The target, an NFACT RNA-binding domain-containing protein from Phycodnaviridae, had the sequence: MKTYISRDGIQIKVGENAKENDSLTLSSYPREWWMHVDGGPGSHVIICHEENTIPKETKRDAALLAIHHSKSSSAKVVRVNLVRVDQVIKDERIKNHGQVYLDGEVMQLVVFPNKERARLDRFLS

The starting design, a 70-residue minibinder, had the sequence: SRSERVEALAEAFLARQEEAAREGRPEGVREAKEMLRRLMAIADMLDEEPGPEQVRRADAELDEGERALQ

The site centered on a target strand running from Met107 to Val110, with Phe112 just beyond it and Val78 and Arg79 on another strand. Around them lay the target's Lys56, Lys59, Lys76, Lys115 and Glu105. The binder covered this surface with its first two helices. All structures and effects described here were predicted by a model, and none was checked by experiment.

The first mutant, S3R in helix 1, was predicted to diminish binding. The binder's Ser3 had hydrogen-bonded to target Lys115. Arginine may have been repelled by that lysine, although the mutant could not be placed reliably.

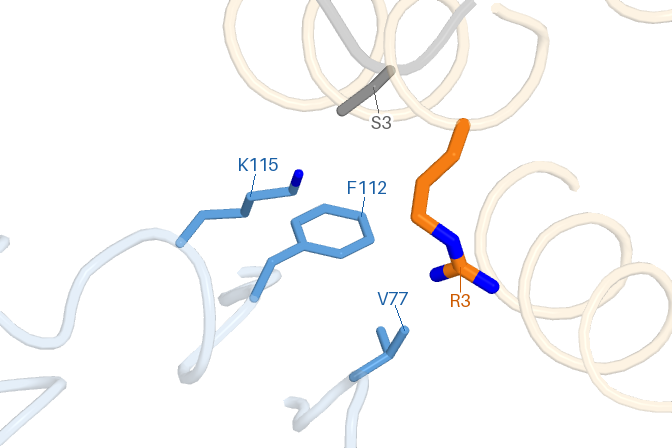
S3R is shown near target Val77, Phe112 and Lys115, with the old side chain gray, the new one orange and target residues blue. Here and below, any dashes link polar atoms that lie close in one sampled model; the text follows the consensus of the predictions, so the two can differ.

A43F, in helix 2, left computed binding about level, and the starting design remained the incumbent. The binder's Ala43 had rested against target Phe112. A second ring might have stacked there, but no dependable structure emerged to show it.

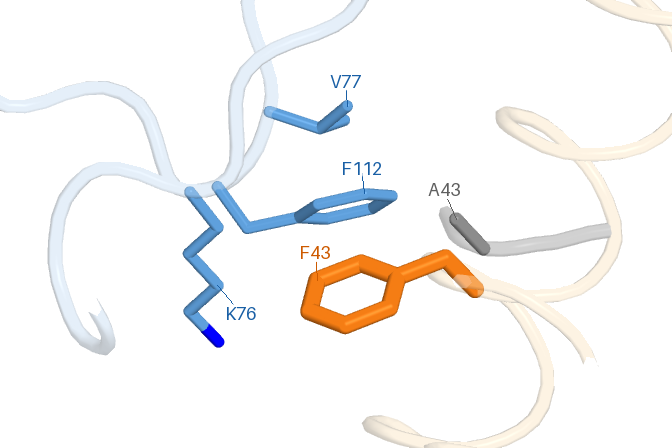
A43F is shown with target Lys76, Val77 and Phe112.

The helix 2 pair K33R and M40Q was disfavored by the calculation. Binder Lys33 had hydrogen-bonded to the backbone of target Val106, while Met40 lay across the target's Val77, Val78, Arg79 and Val110. With two changes and an uncertain pose, neither could be blamed alone.

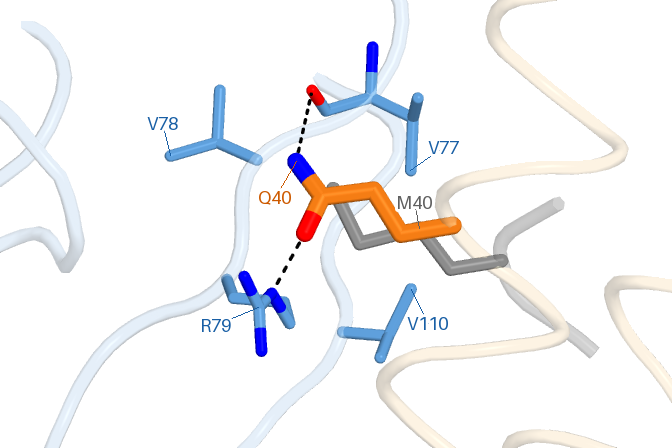
M40Q appears beside target Val77, Val78, Arg79 and Val110.

With A43G, computed binding went down. Glycine lacks the methyl group that had met target Phe112, and it also tends to destabilize helices. Either could have mattered, but the mutant's position on the target was unresolved.

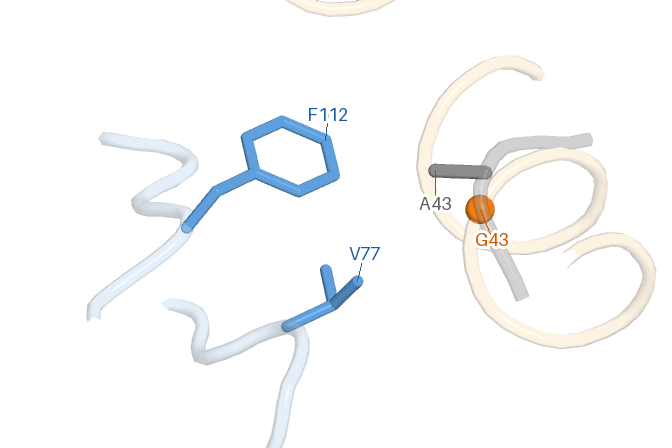
A43G is shown with target Val77 and Phe112.

Combining A21G with L36Y was expected to hurt. Binder Ala21 had no consistent partner, whereas Leu36 fitted against target Gln108 and Val110. Glycine may have loosened helix 1, or tyrosine crowded the strand, but the modelled complex was too uncertain to tell.

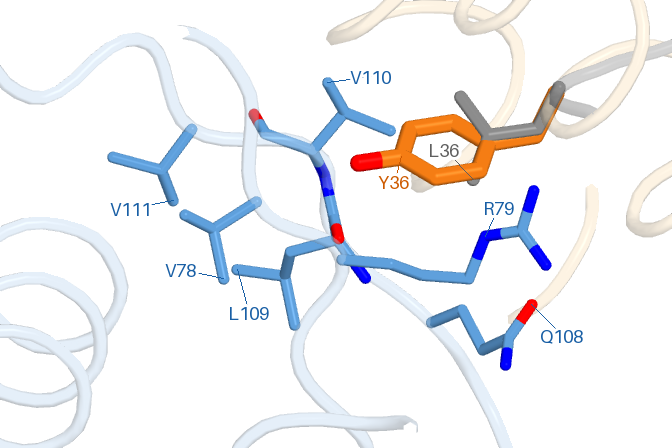
L36Y is overlaid on the earlier pose, near target Arg79, Gln108 and Val110.

R37A, in helix 2, was predicted to boost binding, and this mutant became the incumbent. Both the old and new side chains only grazed target Arg79, so the contacts did not explain the gain. Removing a positive charge near that arginine may have eased repulsion.

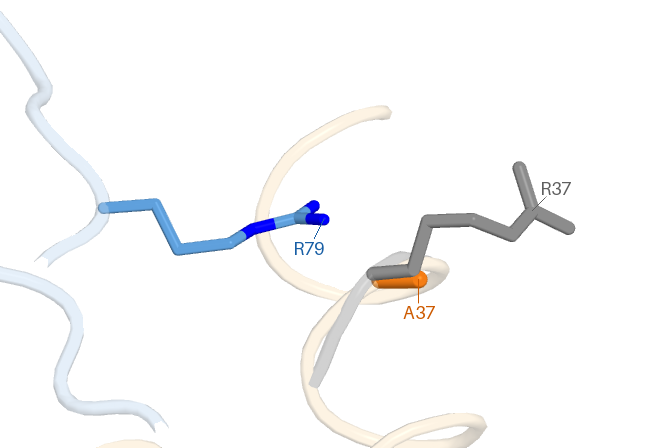
R37A appears beside target Arg79.

The calculation disfavored K33S. The binder's Lys33 had lain against target Val106 and Gln108 while hydrogen-bonding to the Val106 backbone. Serine was probably too short to do the same, though no trustworthy pose confirmed this.

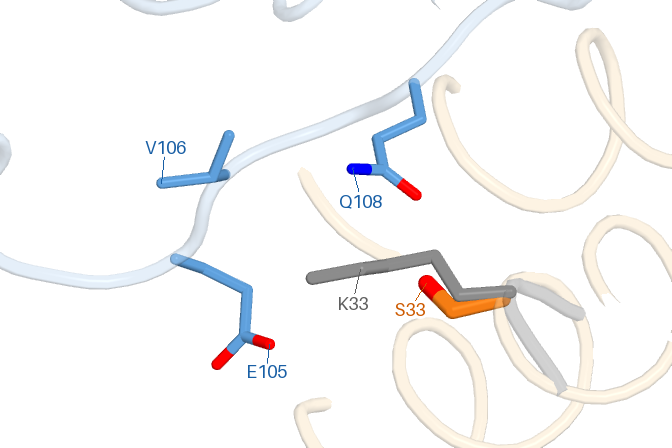
K33S is overlaid on the earlier pose, with target Glu105, Val106 and Gln108.

Together, R22A and D47P made little difference to computed binding and were not kept. Binder Arg22 had only brushed target Asn52 and Thr53. Pro47 still touched target Lys76 but lacked the aspartate's salt bridge, and packing against target Lys56 and Val78 was lost. A new hydrogen bond from the backbone of binder Ala43 to Lys76 may have compensated.

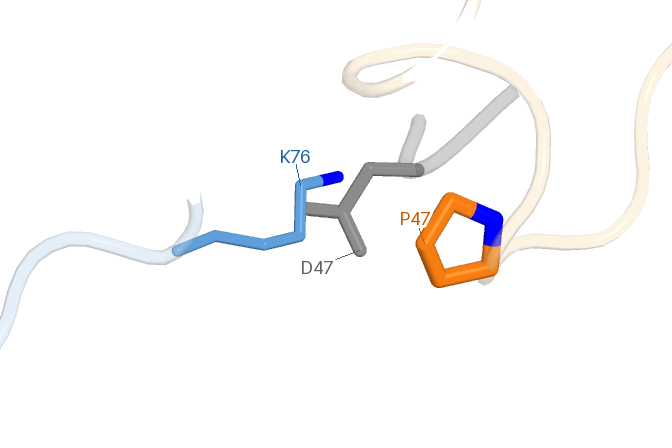
D47P is shown with target Lys76.

Computed binding went up with L14E, which joined R37A in the incumbent. In helix 1, Leu14 had contacted target Lys59 and Leu109. Glutamate stayed against Leu109 and added a hydrogen bond to the backbone of target Val110, while binder Glu11 ceased to pack against target Lys56. Satisfying a backbone group on the strand, with a charge suited to the nearby lysines, plausibly outweighed the lost packing.

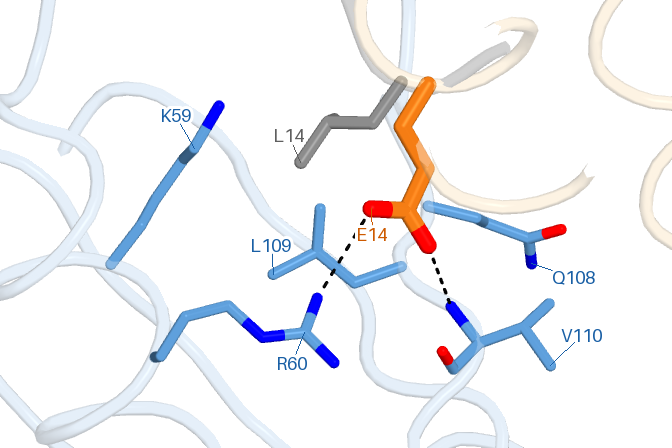
L14E appears among target Lys59, Arg60, Gln108, Leu109 and Val110.

The mutant carrying V6R and D47E was predicted to diminish binding. Binder Arg6 still met target Phe112, and Glu47 still met target Lys76, but the salt bridge to Lys76 disappeared. Target Lys115 also lost its bonds to binder Ser3 and Glu7. These polar losses offered a likely reason, without separating the two changes.

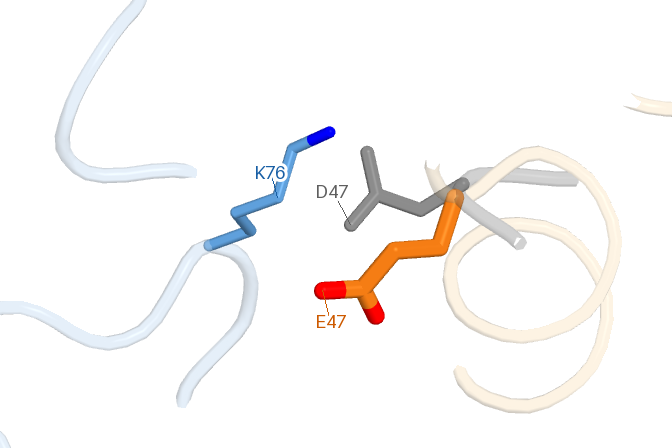
D47E is shown beside target Lys76.

Q17R sent computed binding sharply down. Gln17, in helix 1, had nestled against target Met107 and Gln108 and hydrogen-bonded to the Gln108 backbone. The mutant adopted a different pose, with Arg17 near the like charge of target Lys76. This suggested that the glutamine helped hold the binder in register on the strand.

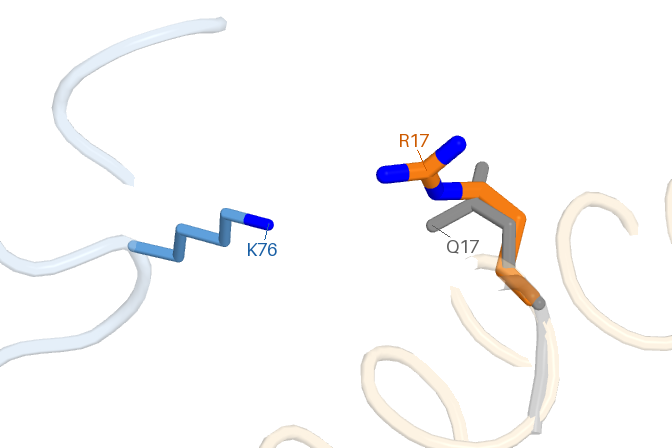
Q17R is shown near target Lys76, with the old binder overlaid on the new pose.

A21H with M40Q was favored by the calculation, and both entered the incumbent. Binder Ala21 had by now come to rest on target Met107; histidine kept that contact and hydrogen-bonded to target Glu105. Binder Gln40 retained methionine's contacts with target Val77 and Arg79 and added a hydrogen bond to the arginine. Elsewhere, binder Ala10 reached target Val110, while Ser3 and Glu18 let go of target Lys115 and Met107, respectively. Either new bond could have contributed.

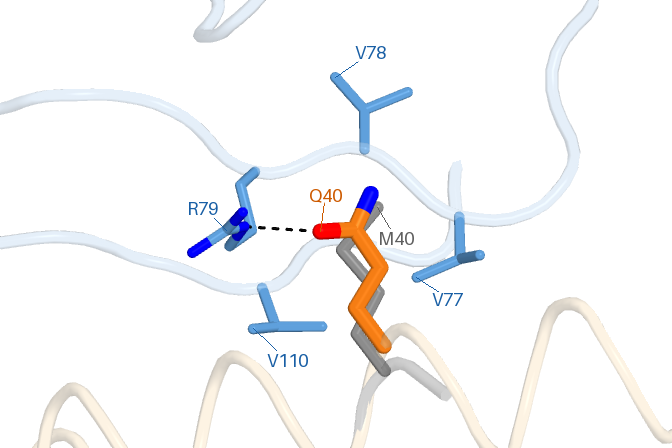
M40Q is shown with target Val77, Val78, Arg79 and Val110.

E18Q, in helix 1, was expected to hurt. Binder Glu18 had formed a salt bridge with target Lys59, whereas glutamine made a hydrogen bond to it and leaned on target Thr53. The contact between binder Ala10 and target Val110 also lapsed. Because the two side chains are similar in size, the missing charge was the likeliest cause.

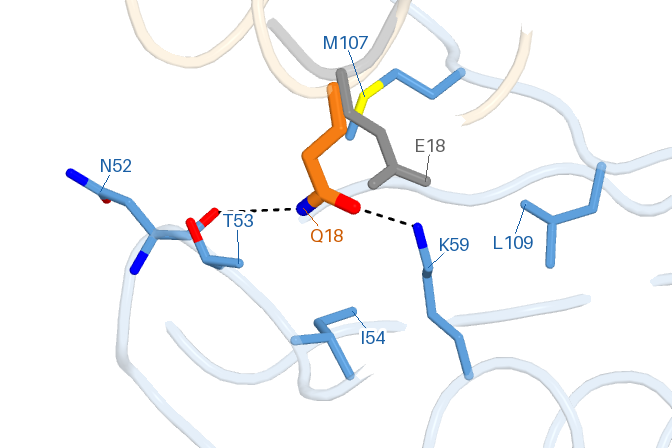
E18Q appears near target Thr53, Lys59, Met107 and Leu109.

The reversion H21A lowered computed binding. Alanine scarcely reached target Glu105 and Met107, which histidine had engaged, and binder Lys33 no longer packed against target Val106. Since Gln40 remained in place, this comparison showed that His21 contributed to the predicted binding in its own right.

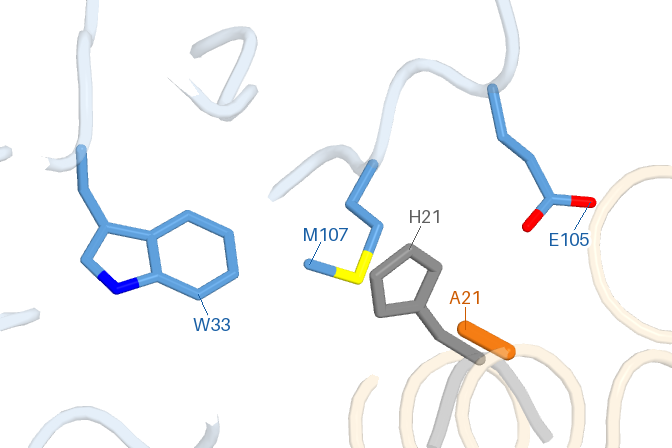
H21A is shown with target Trp33, Glu105 and Met107.

The helix 2 changes V29F and Q40E were predicted to boost binding and were carried forward. Binder Val29 had touched only target Glu105, but phenylalanine also spread over Val106 and Met107. Binder Glu40 turned the hydrogen bond with target Arg79 into a salt bridge. The binder's Ser3 and Glu18 regained target Lys115 and Met107, although Lys33 lost its packing against target Val106. Broader coverage and charge pairing were both plausible reasons, and neither was tested alone.

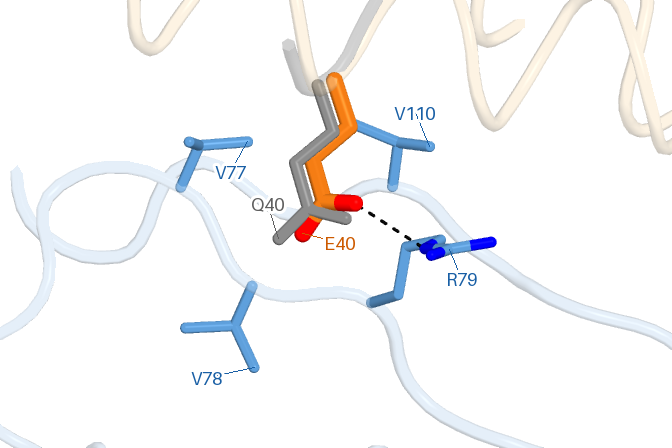
Q40E appears beside target Val77, Val78, Arg79 and Val110.

The helix 1 pair E7W and Q17W was strongly disfavored by the calculation. Binder Glu7 had lain against target Phe112 and formed a salt bridge with Lys115, while Gln17 had bonded to the backbone of target Gln108. Bulky tryptophans probably disrupted these interactions, but the pose was unreliable and the share of each unknown.

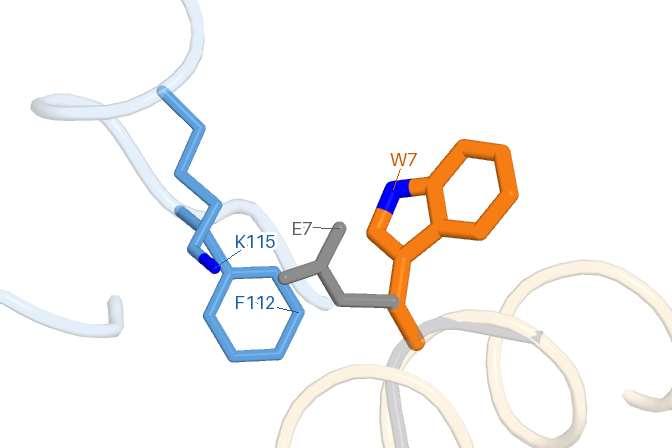
E7W is overlaid on the earlier pose, with target Phe112 and Lys115.

With F29Y, computed binding went down. The binder's tyrosine kept the contacts with target Glu105 and Val106 and hydrogen-bonded to the Val106 backbone, but it lost Met107. The new bond apparently did not repay the lost nonpolar contact or the cost of stripping water from a hydroxyl.

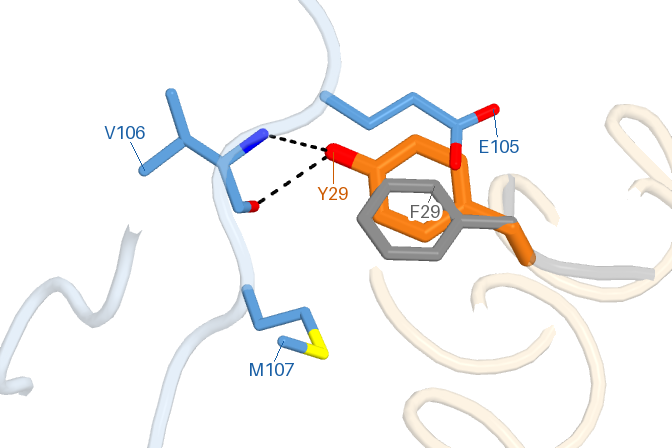
F29Y is shown with target Glu105, Val106 and Met107.

The best design overall carried L14E, A21H, V29F, R37A and M40E, and the calculation favored it over the start by a wide margin, with a confidently predicted interface. Its sequence was: SRSERVEALAEAFEARQEEAHREGRPEGFREAKEMLARLEAIADMLDEEPGPEQVRRADAELDEGERALQ

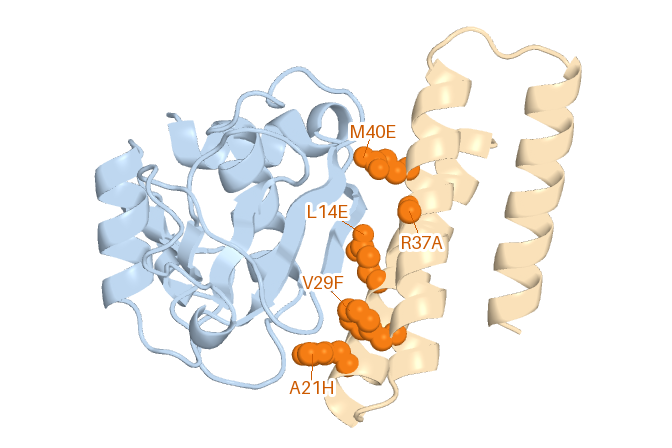
The final complex is shown with the target pale blue, the binder pale orange and the side chains that differ from the start as orange spheres.

For this target, the predictions favored a binder that hydrogen-bonded to the backbone in and beside the central strand, with Glu14, Gln17 and Lys33 reaching target Val110, Gln108 and Val106. They also favored acidic side chains opposite the surrounding positive charges: binder Glu7, Glu11, Glu18, Glu40 and Asp47 paired with target Lys115, Lys56, Lys59, Arg79 and Lys76, respectively. Near target Glu105 and Met107, the preferred binder residues were a hydrogen-bonding histidine at 21 and a nonpolar ring at 29, while the binder's aliphatic Val6, Leu36 and Ala43 covered target Phe112 and Val110.

The calculations argued against arginine at binder positions 3, 17 and 37, a neutral amide at 18 and a ring hydroxyl at 29. They likewise disfavored trimming the side chains at 21, 33 or 43, or placing tryptophans at both 7 and 17.